The target was flavodoxin/nitric oxide synthase from Myxococcota.

Target sequence: MEILLIVGSEMGNAEMVGDLVKDELESLGHTVEMITDGTLEELGLEDRSTLLIVSSTTGLGDIPQNIEPIWEALNEERPDLSHLKYGLVGMGDRNYKDTFCGGPRKWDALLSELGAAPAGEKLYLDATDNPCPDEDAIAWLPSWLEALSSST

Starting minibinder: SLSFIEQLEKFLERVDKIEIKIKKYFKNKKDKKLEEKLLKVVNRNRKFIKKVLKEKKDKKKDKKKDKKEKKEDEETSADIKRLLRYLEYRIQ

A model of the two together, with the target as the first chain:
Amino acid sequence: MEILLIVGSEMGNAEMVGDLVKDELESLGHTVEMITDGTLEELGLEDRSTLLIVSSTTGLGDIPQNIEPIWEALNEERPDLSHLKYGLVGMGDRNYKDTFCGGPRKWDALLSELGAAPAGEKLYLDATDNPCPDEDAIAWLPSWLEALSSST
Amino acid sequence: SLSFIEQLEKFLERVDKIEIKIKKYFKNKKDKKLEEKLLKVVNRNRKFIKKVLKEKKDKKKDKKKDKKEKKEDEETSADIKRLLRYLEYRIQ
């Protein structure tokens, strides 16, 4: 299937996870377009069916600056996204409990509010548990792909 | 203890050392795709640290930090440290 992969990463951590997830999805026969910047118009969401968000959290629960303009445009324009299904891989640190995965959670809330349907489980990765979040994200992919097939 | 700016300067030195270690680790290895991904992360991290360092040095108002800014600086330092440890882990 065709997957639009949006990666929010200011310092490189989620970008590494995104790159490895893209490679894994392509090895399974999917087409992946990975975005780390751009405008809402450039994404062409009206022509997409499947979205994957891989994002860290910045500051006190904020969306990384590289993709924040896309989120803000979505929040202002509020297009109907009921044709989209999405997955979520969030990265955070449970030592900051009030802001754990705040950026990814803002994506989840907005996409759902605009009518997009989450598929499968949302994956929230805690930096204190595992030095290799990429392995956890890759291990999660089969269940997410299964959920996409069932919900279509 | 080091100020936030001093911590960032030390992180830049550590990033440069990690880059050398990555290149040395992969010199006789076949997995050039992994090397390329790790170096991409190194470059992104260096760029991020330089950006934050410039922002902190360019401030012109009195340097009293409020509680929110101090907490953000501490989280940023912790995140950078974890990323650097990840990079070192991948080349062991």

All structures and binding effects here were computed rather than measured, and may be mistaken.

The first round gave the binder glutamate in place of Lys32, aspartate in place of Arg44, histidine in place of Glu75 and phenylalanine in place of Tyr86. Lys32 had no stable contact. Arg44 had paired with target Glu15, Glu75 had rested on target Tyr96, and Tyr86 had hydrogen-bonded to target Asp134. For binding, the set was predicted to be harmful. No reliable complex emerged to show why, and the starting design remained the parent sequence.

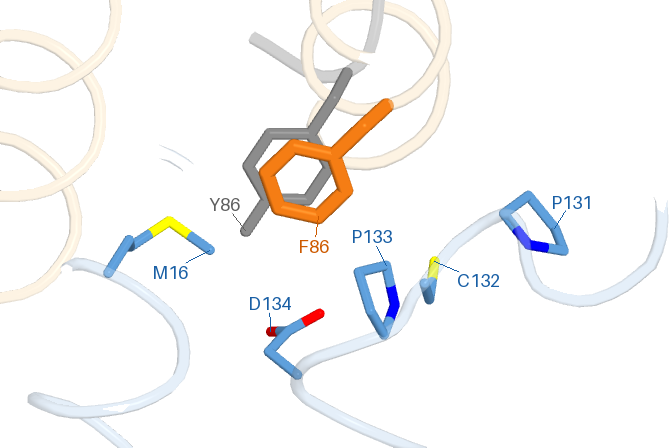
Phenylalanine (orange) in place of binder Tyr86 (gray), near target Met16, Cys132 and Asp134 (blue). In every panel, a dashed line is a polar contact in that particular model; the discussion ignores those that don't recur across predictions.

Round two tried histidine in place of Glu75, beside target Tyr96, and phenylalanine in place of Arg90, which had formed a salt bridge with target Asp134. Here predicted binding rose greatly, and both mutations were kept. His75 retained its contact and hydrogen-bonded to the backbone of target Gly59, while Phe90 lay against target Met16 and Leu20. Removing a negative charge near an acidic protein and covering a hydrophobic patch could each have helped.

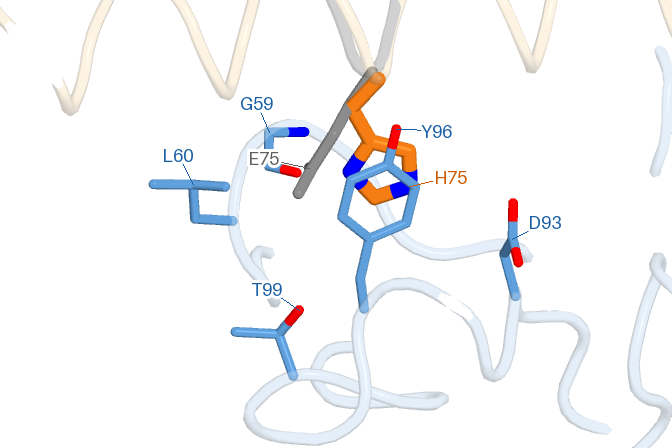
Histidine in place of Glu75, with target Gly59, Leu60 and Tyr96.

Next came histidine in place of Arg82, which had touched target Ala127 and formed a salt bridge with target Asp93. In this binder, the mutation boosted predicted binding and joined the parent sequence. His82 kept both neighbors, now hydrogen-bonding to Asp93. The compact ring may have let the binder's third helix settle closer, since its Glu74 and Ala78 also gained contacts with target Tyr96.

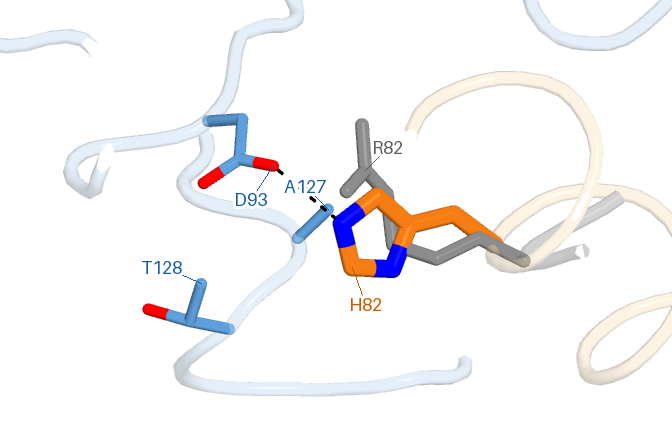
Histidine in place of Arg82, with target Asp93, Ala127 and Thr128.

Round four combined glutamine in place of Leu34, histidine in place of Phe48, aspartate in place of Glu72 and histidine in place of Tyr86. The old residues had respectively grazed target Met16, covered target Glu10 and Met11, met target Gly59 and Leu60, and spanned target Met16, Val17 and Cys132 to Asp134. The set hurt predicted binding badly and was dropped. Gln34 had no lasting contact, Asp72 scarcely reached the target, and the histidines lost target Glu10 and Val17. Thinner packing was a plausible cause.

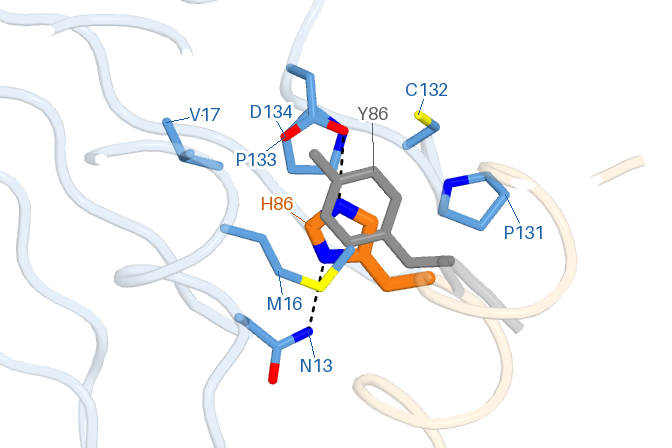
Histidine in place of Tyr86, with target Asn13, Met16, Val17 and Asp134.

Arginine in place of Phe48 followed, replacing the ring that lay on target Glu10 and Met11. Against the parent sequence, it likely lost on binding by a wide margin and was discarded. Arg48 kept both contacts and added a salt bridge to Glu10, but binder Lys37 and Lys40 lost contacts along the same helix. An exposed ion pair, competing with water, probably could not replace a hydrophobic ring against methionine.

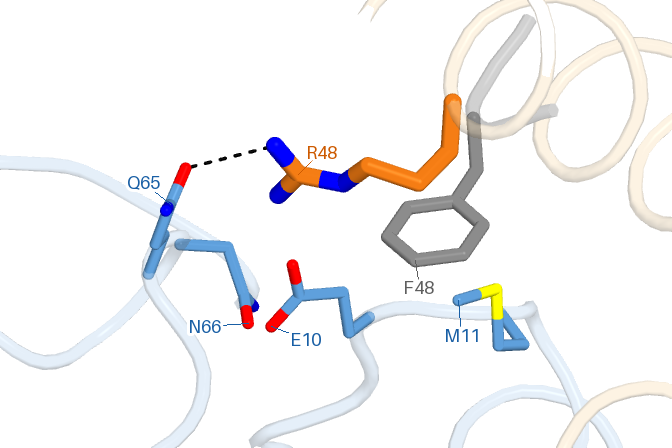
Arginine in place of Phe48, with target Glu10 and Met11.

Round six introduced methionine in place of Arg44, aspartate in place of Glu74, phenylalanine in place of Arg85 and glutamate in place of Phe90. In order, these had engaged target Glu15, Tyr96, Pro131, and Met16 with Leu20. The predicted consequence was much weaker binding, so none was kept. Asp74 preserved a backbone hydrogen bond, but Met44 gave up a salt bridge and Phe85 only brushed the proline. Glu90 was a natural suspect, leaving the hydrophobic patch and bringing negative charge near target Asp134.

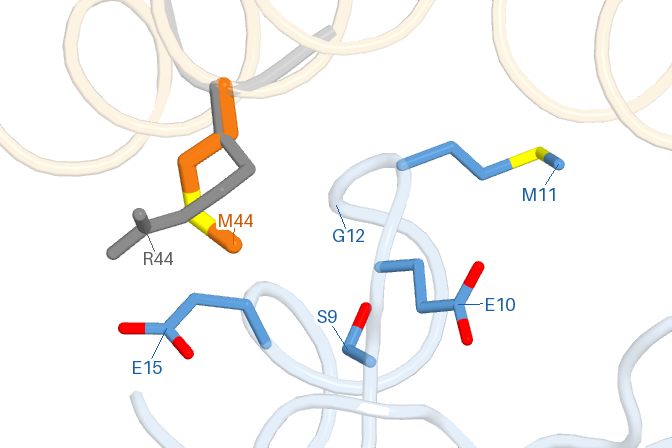
Methionine in place of Arg44, with target Met11, Gly12 and Glu15.

Round seven tested arginine in place of Lys51, which had hydrogen-bonded to target Gln65. For binding, this was predicted to be inconsequential, and the parent sequence stood. Arg51 only skimmed target Glu10 and Gln65, suggesting a peripheral position whose hydrogen bond was worth little.

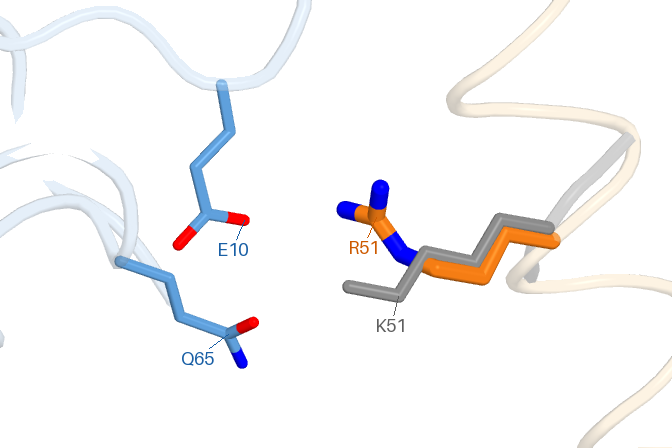
Arginine in place of Lys51, with target Glu10 and Gln65.

Round eight brought glutamine in place of Val41, aspartate in place of Ala78, phenylalanine in place of Tyr86 and isoleucine in place of Phe90. Ala78 had touched target Tyr96, and the others had all pressed on target Met16. Here predicted binding fell steeply, and the set was rejected. No dependable arrangement was found, though polar groups at the nonpolar positions 41 and 78 may have been costly.

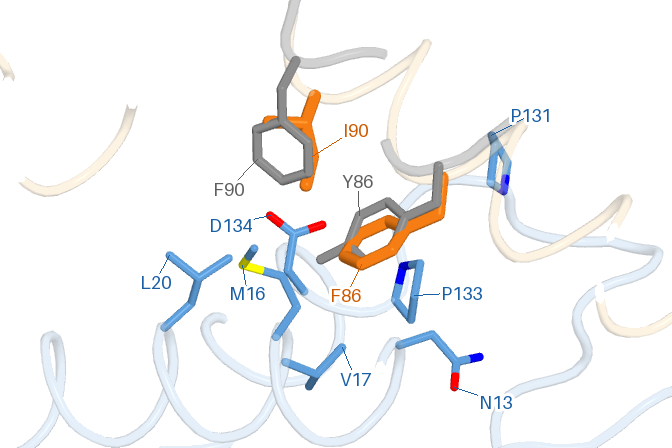
Phenylalanine in place of Tyr86 and isoleucine in place of Phe90, with target Met16, Val17 and Leu20.

Round nine paired arginine in place of Lys37, which had formed a salt bridge with target Asp23, with serine in place of Asn45, which had hydrogen-bonded to the backbone of target Met11. In this binder, the pair improved predicted binding and was carried forward. Ser45 made only slight contact, but Arg37 bridged both target Asp19 and Asp23. Arginine's broad charged tip suits neighboring carboxylates, although the smaller serine may also have contributed.

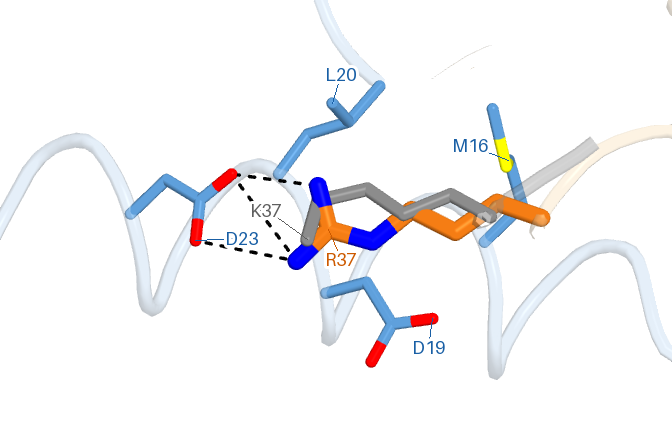
Arginine in place of Lys37, with target Met16, Asp19 and Asp23.

The next mutation was arginine in place of Leu38, another neighbor of target Met16. It hurt predicted binding severely and was abandoned. Arg38 still touched the methionine, but binder Tyr86 lost target Val17 and binder Tyr89 lost its hydrogen bond to target Glu135. A long, charged side chain probably disturbed this hydrophobic cluster.

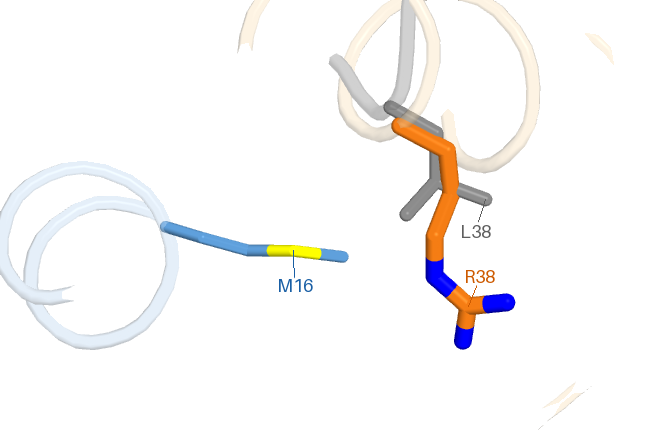
Arginine in place of Leu38, with target Met16.

Round eleven used arginine in place of Ile80, which had grazed target Met11, and glutamine in place of Tyr86, which had nestled among target Asn13, Met16, Val17 and Cys132 to Asp134. Against the parent sequence, the pair likely lost heavily on binding and was set aside. The complex could not be modelled with confidence, so either loss of a hydrophobic side chain might have been responsible.

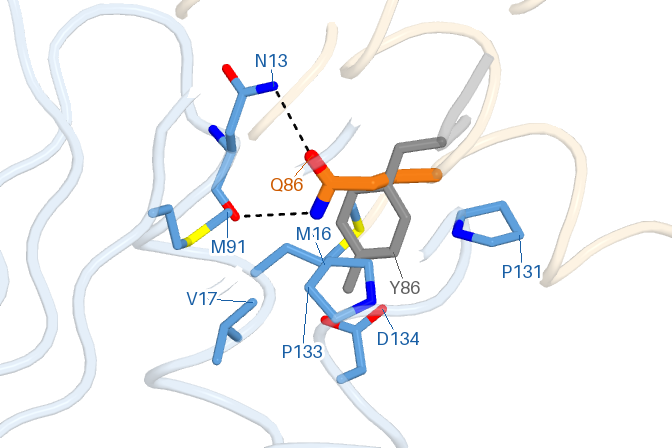
Glutamine in place of Tyr86, with target Asn13, Met16, Val17 and Pro133.

Round twelve placed leucine in place of Tyr86 alone, in that same pocket. The predicted consequence was weakened binding, and tyrosine stayed. Leu86 reached only target Pro133, suggesting that the pocket needed the length and flat face of a large ring as well as hydrophobicity.

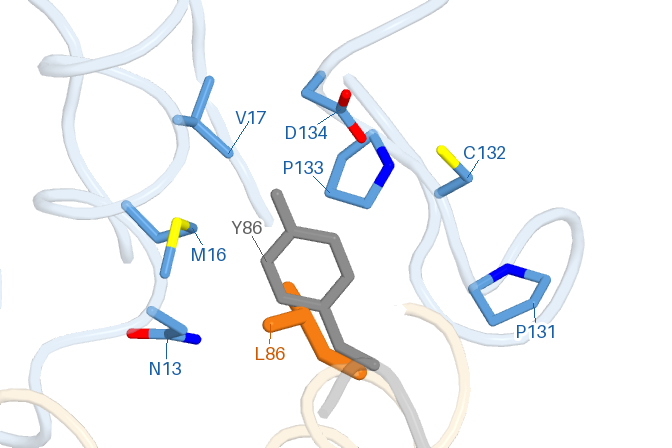
Leucine in place of Tyr86, with target Met16, Val17 and Pro133.

Round thirteen combined aspartate in place of Arg44, arginine in place of Lys51, valine in place of Leu83 and phenylalanine in place of Tyr86. Arg44 had bonded to target Ser9 and Glu15, Lys51 had brushed target Gln65, Leu83 had touched target Met11 and Asn13, and Tyr86 had filled its pocket. For binding, the set was predicted to be beneficial, and it became the parent sequence.

Phe86 kept most of the pocket contacts without the hydrogen bond to target Asp134, Val83 kept leucine's neighbors, and Arg51 stayed peripheral. Asp44 touched target Met11 and Gly12 but faced the like charge of target Glu15. Smaller side chains may have allowed a snugger fit, as binder Ser45 regained a backbone hydrogen bond with target Met11. Asp44 and Phe86 had both appeared in round one, so a losing combination did not rule out its members.

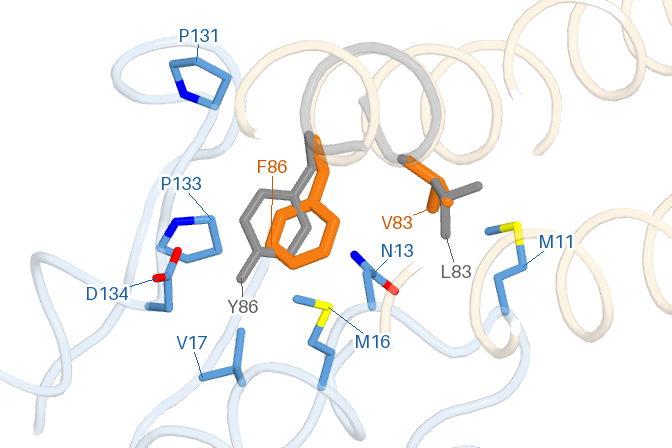
Phenylalanine in place of Tyr86 and valine in place of Leu83, with target Met11, Asn13, Met16 and Val17.

Round fourteen tried leucine in place of Glu72, which had touched target Leu60, and serine in place of Asp79, which had skimmed target Met11 and Thr57. Here predicted binding held steady, and neither was adopted. Leu72 added contact with target Gly59 while binder His75 lost its hydrogen bond there, perhaps an even trade.

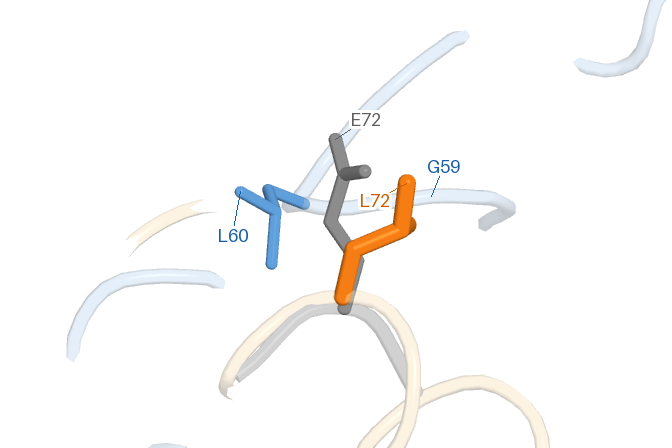
Leucine in place of Glu72, with target Gly59 and Leu60.

Round fifteen made arginine in place of Ser45, leucine in place of Phe48, asparagine in place of His75 and leucine in place of Phe90. Ser45 and Phe48 had held target Met11, His75 had sat among target Gly59, Leu60, Tyr96 and Thr99, and Phe90 had covered target Met16 and Leu20. In this binder, the set sharply reduced predicted binding and was rejected. No trustworthy complex resulted, possibly because it removed three rings and crowded a close backbone contact.

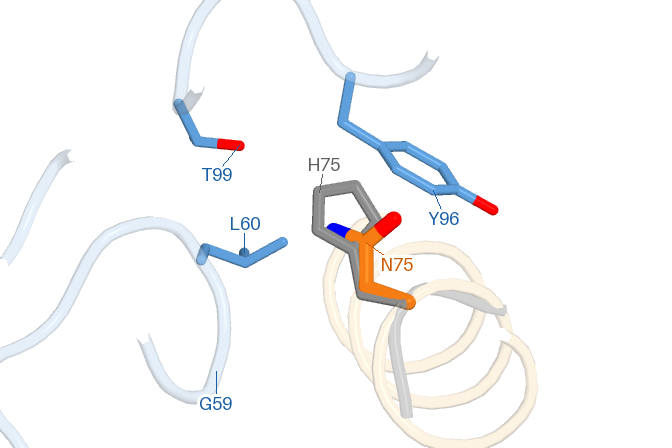
Asparagine in place of His75, overlaid on the earlier design's pose, with target Gly59, Leu60, Tyr96 and Thr99.

Round sixteen involved tyrosine in place of Arg37, tryptophan in place of Ser45, tyrosine in place of His75 and glutamine in place of Val83. Arg37 had bridged target Asp19 and Asp23, His75 had bonded to target Gly59, and Ser45 and Val83 had flanked target Met11. The set hurt predicted binding greatly and was not kept. The binder's placement was uncertain, leaving lost salt bridges and excess bulk as possible explanations.

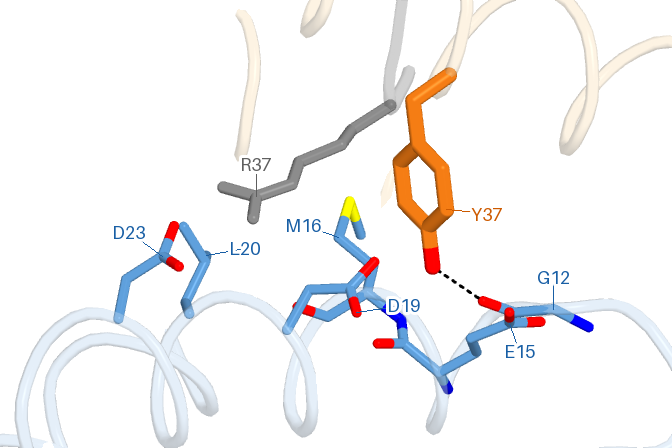
Tyrosine in place of Arg37, with target Met16, Asp19 and Asp23.

The best design was thus the one from round thirteen, with predicted binding far stronger than at the start.

Final minibinder: SLSFIEQLEKFLERVDKIEIKIKKYFKNKKDKKLEERLLKVVNDSRKFIKRVLKEKKDKKKDKKKDKKEKKEDEHTSADIKHVLRFLEYFIQ

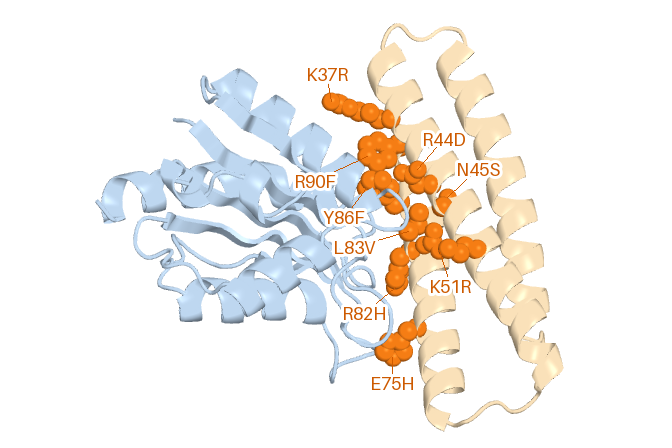
The final complex, with the target pale blue, the binder pale orange and the mutated side chains as orange spheres.

The predictions favored hydrophobic cover over target Met11, Met16, Val17 and Leu20, supplied by binder Leu38, Val41, Phe48, Val83 and large rings at 86 and 90. Around this core, they favored histidine at binder position 82 beside target Asp93. With less certainty, because these arrived in combinations, they also favored histidine at 75 near target Gly59 and Tyr96, arginine at 37 facing target Asp19 and Asp23, and a small residue at 45. Binder positions 51 and 79 appeared tolerant.

The changes to avoid were arginine at binder position 38 or 48, leucine at 86, and probably a negative charge at 90. Although the target was acidic, the modelled interface generally rewarded close, well-shaped packing more than additional salt bridges.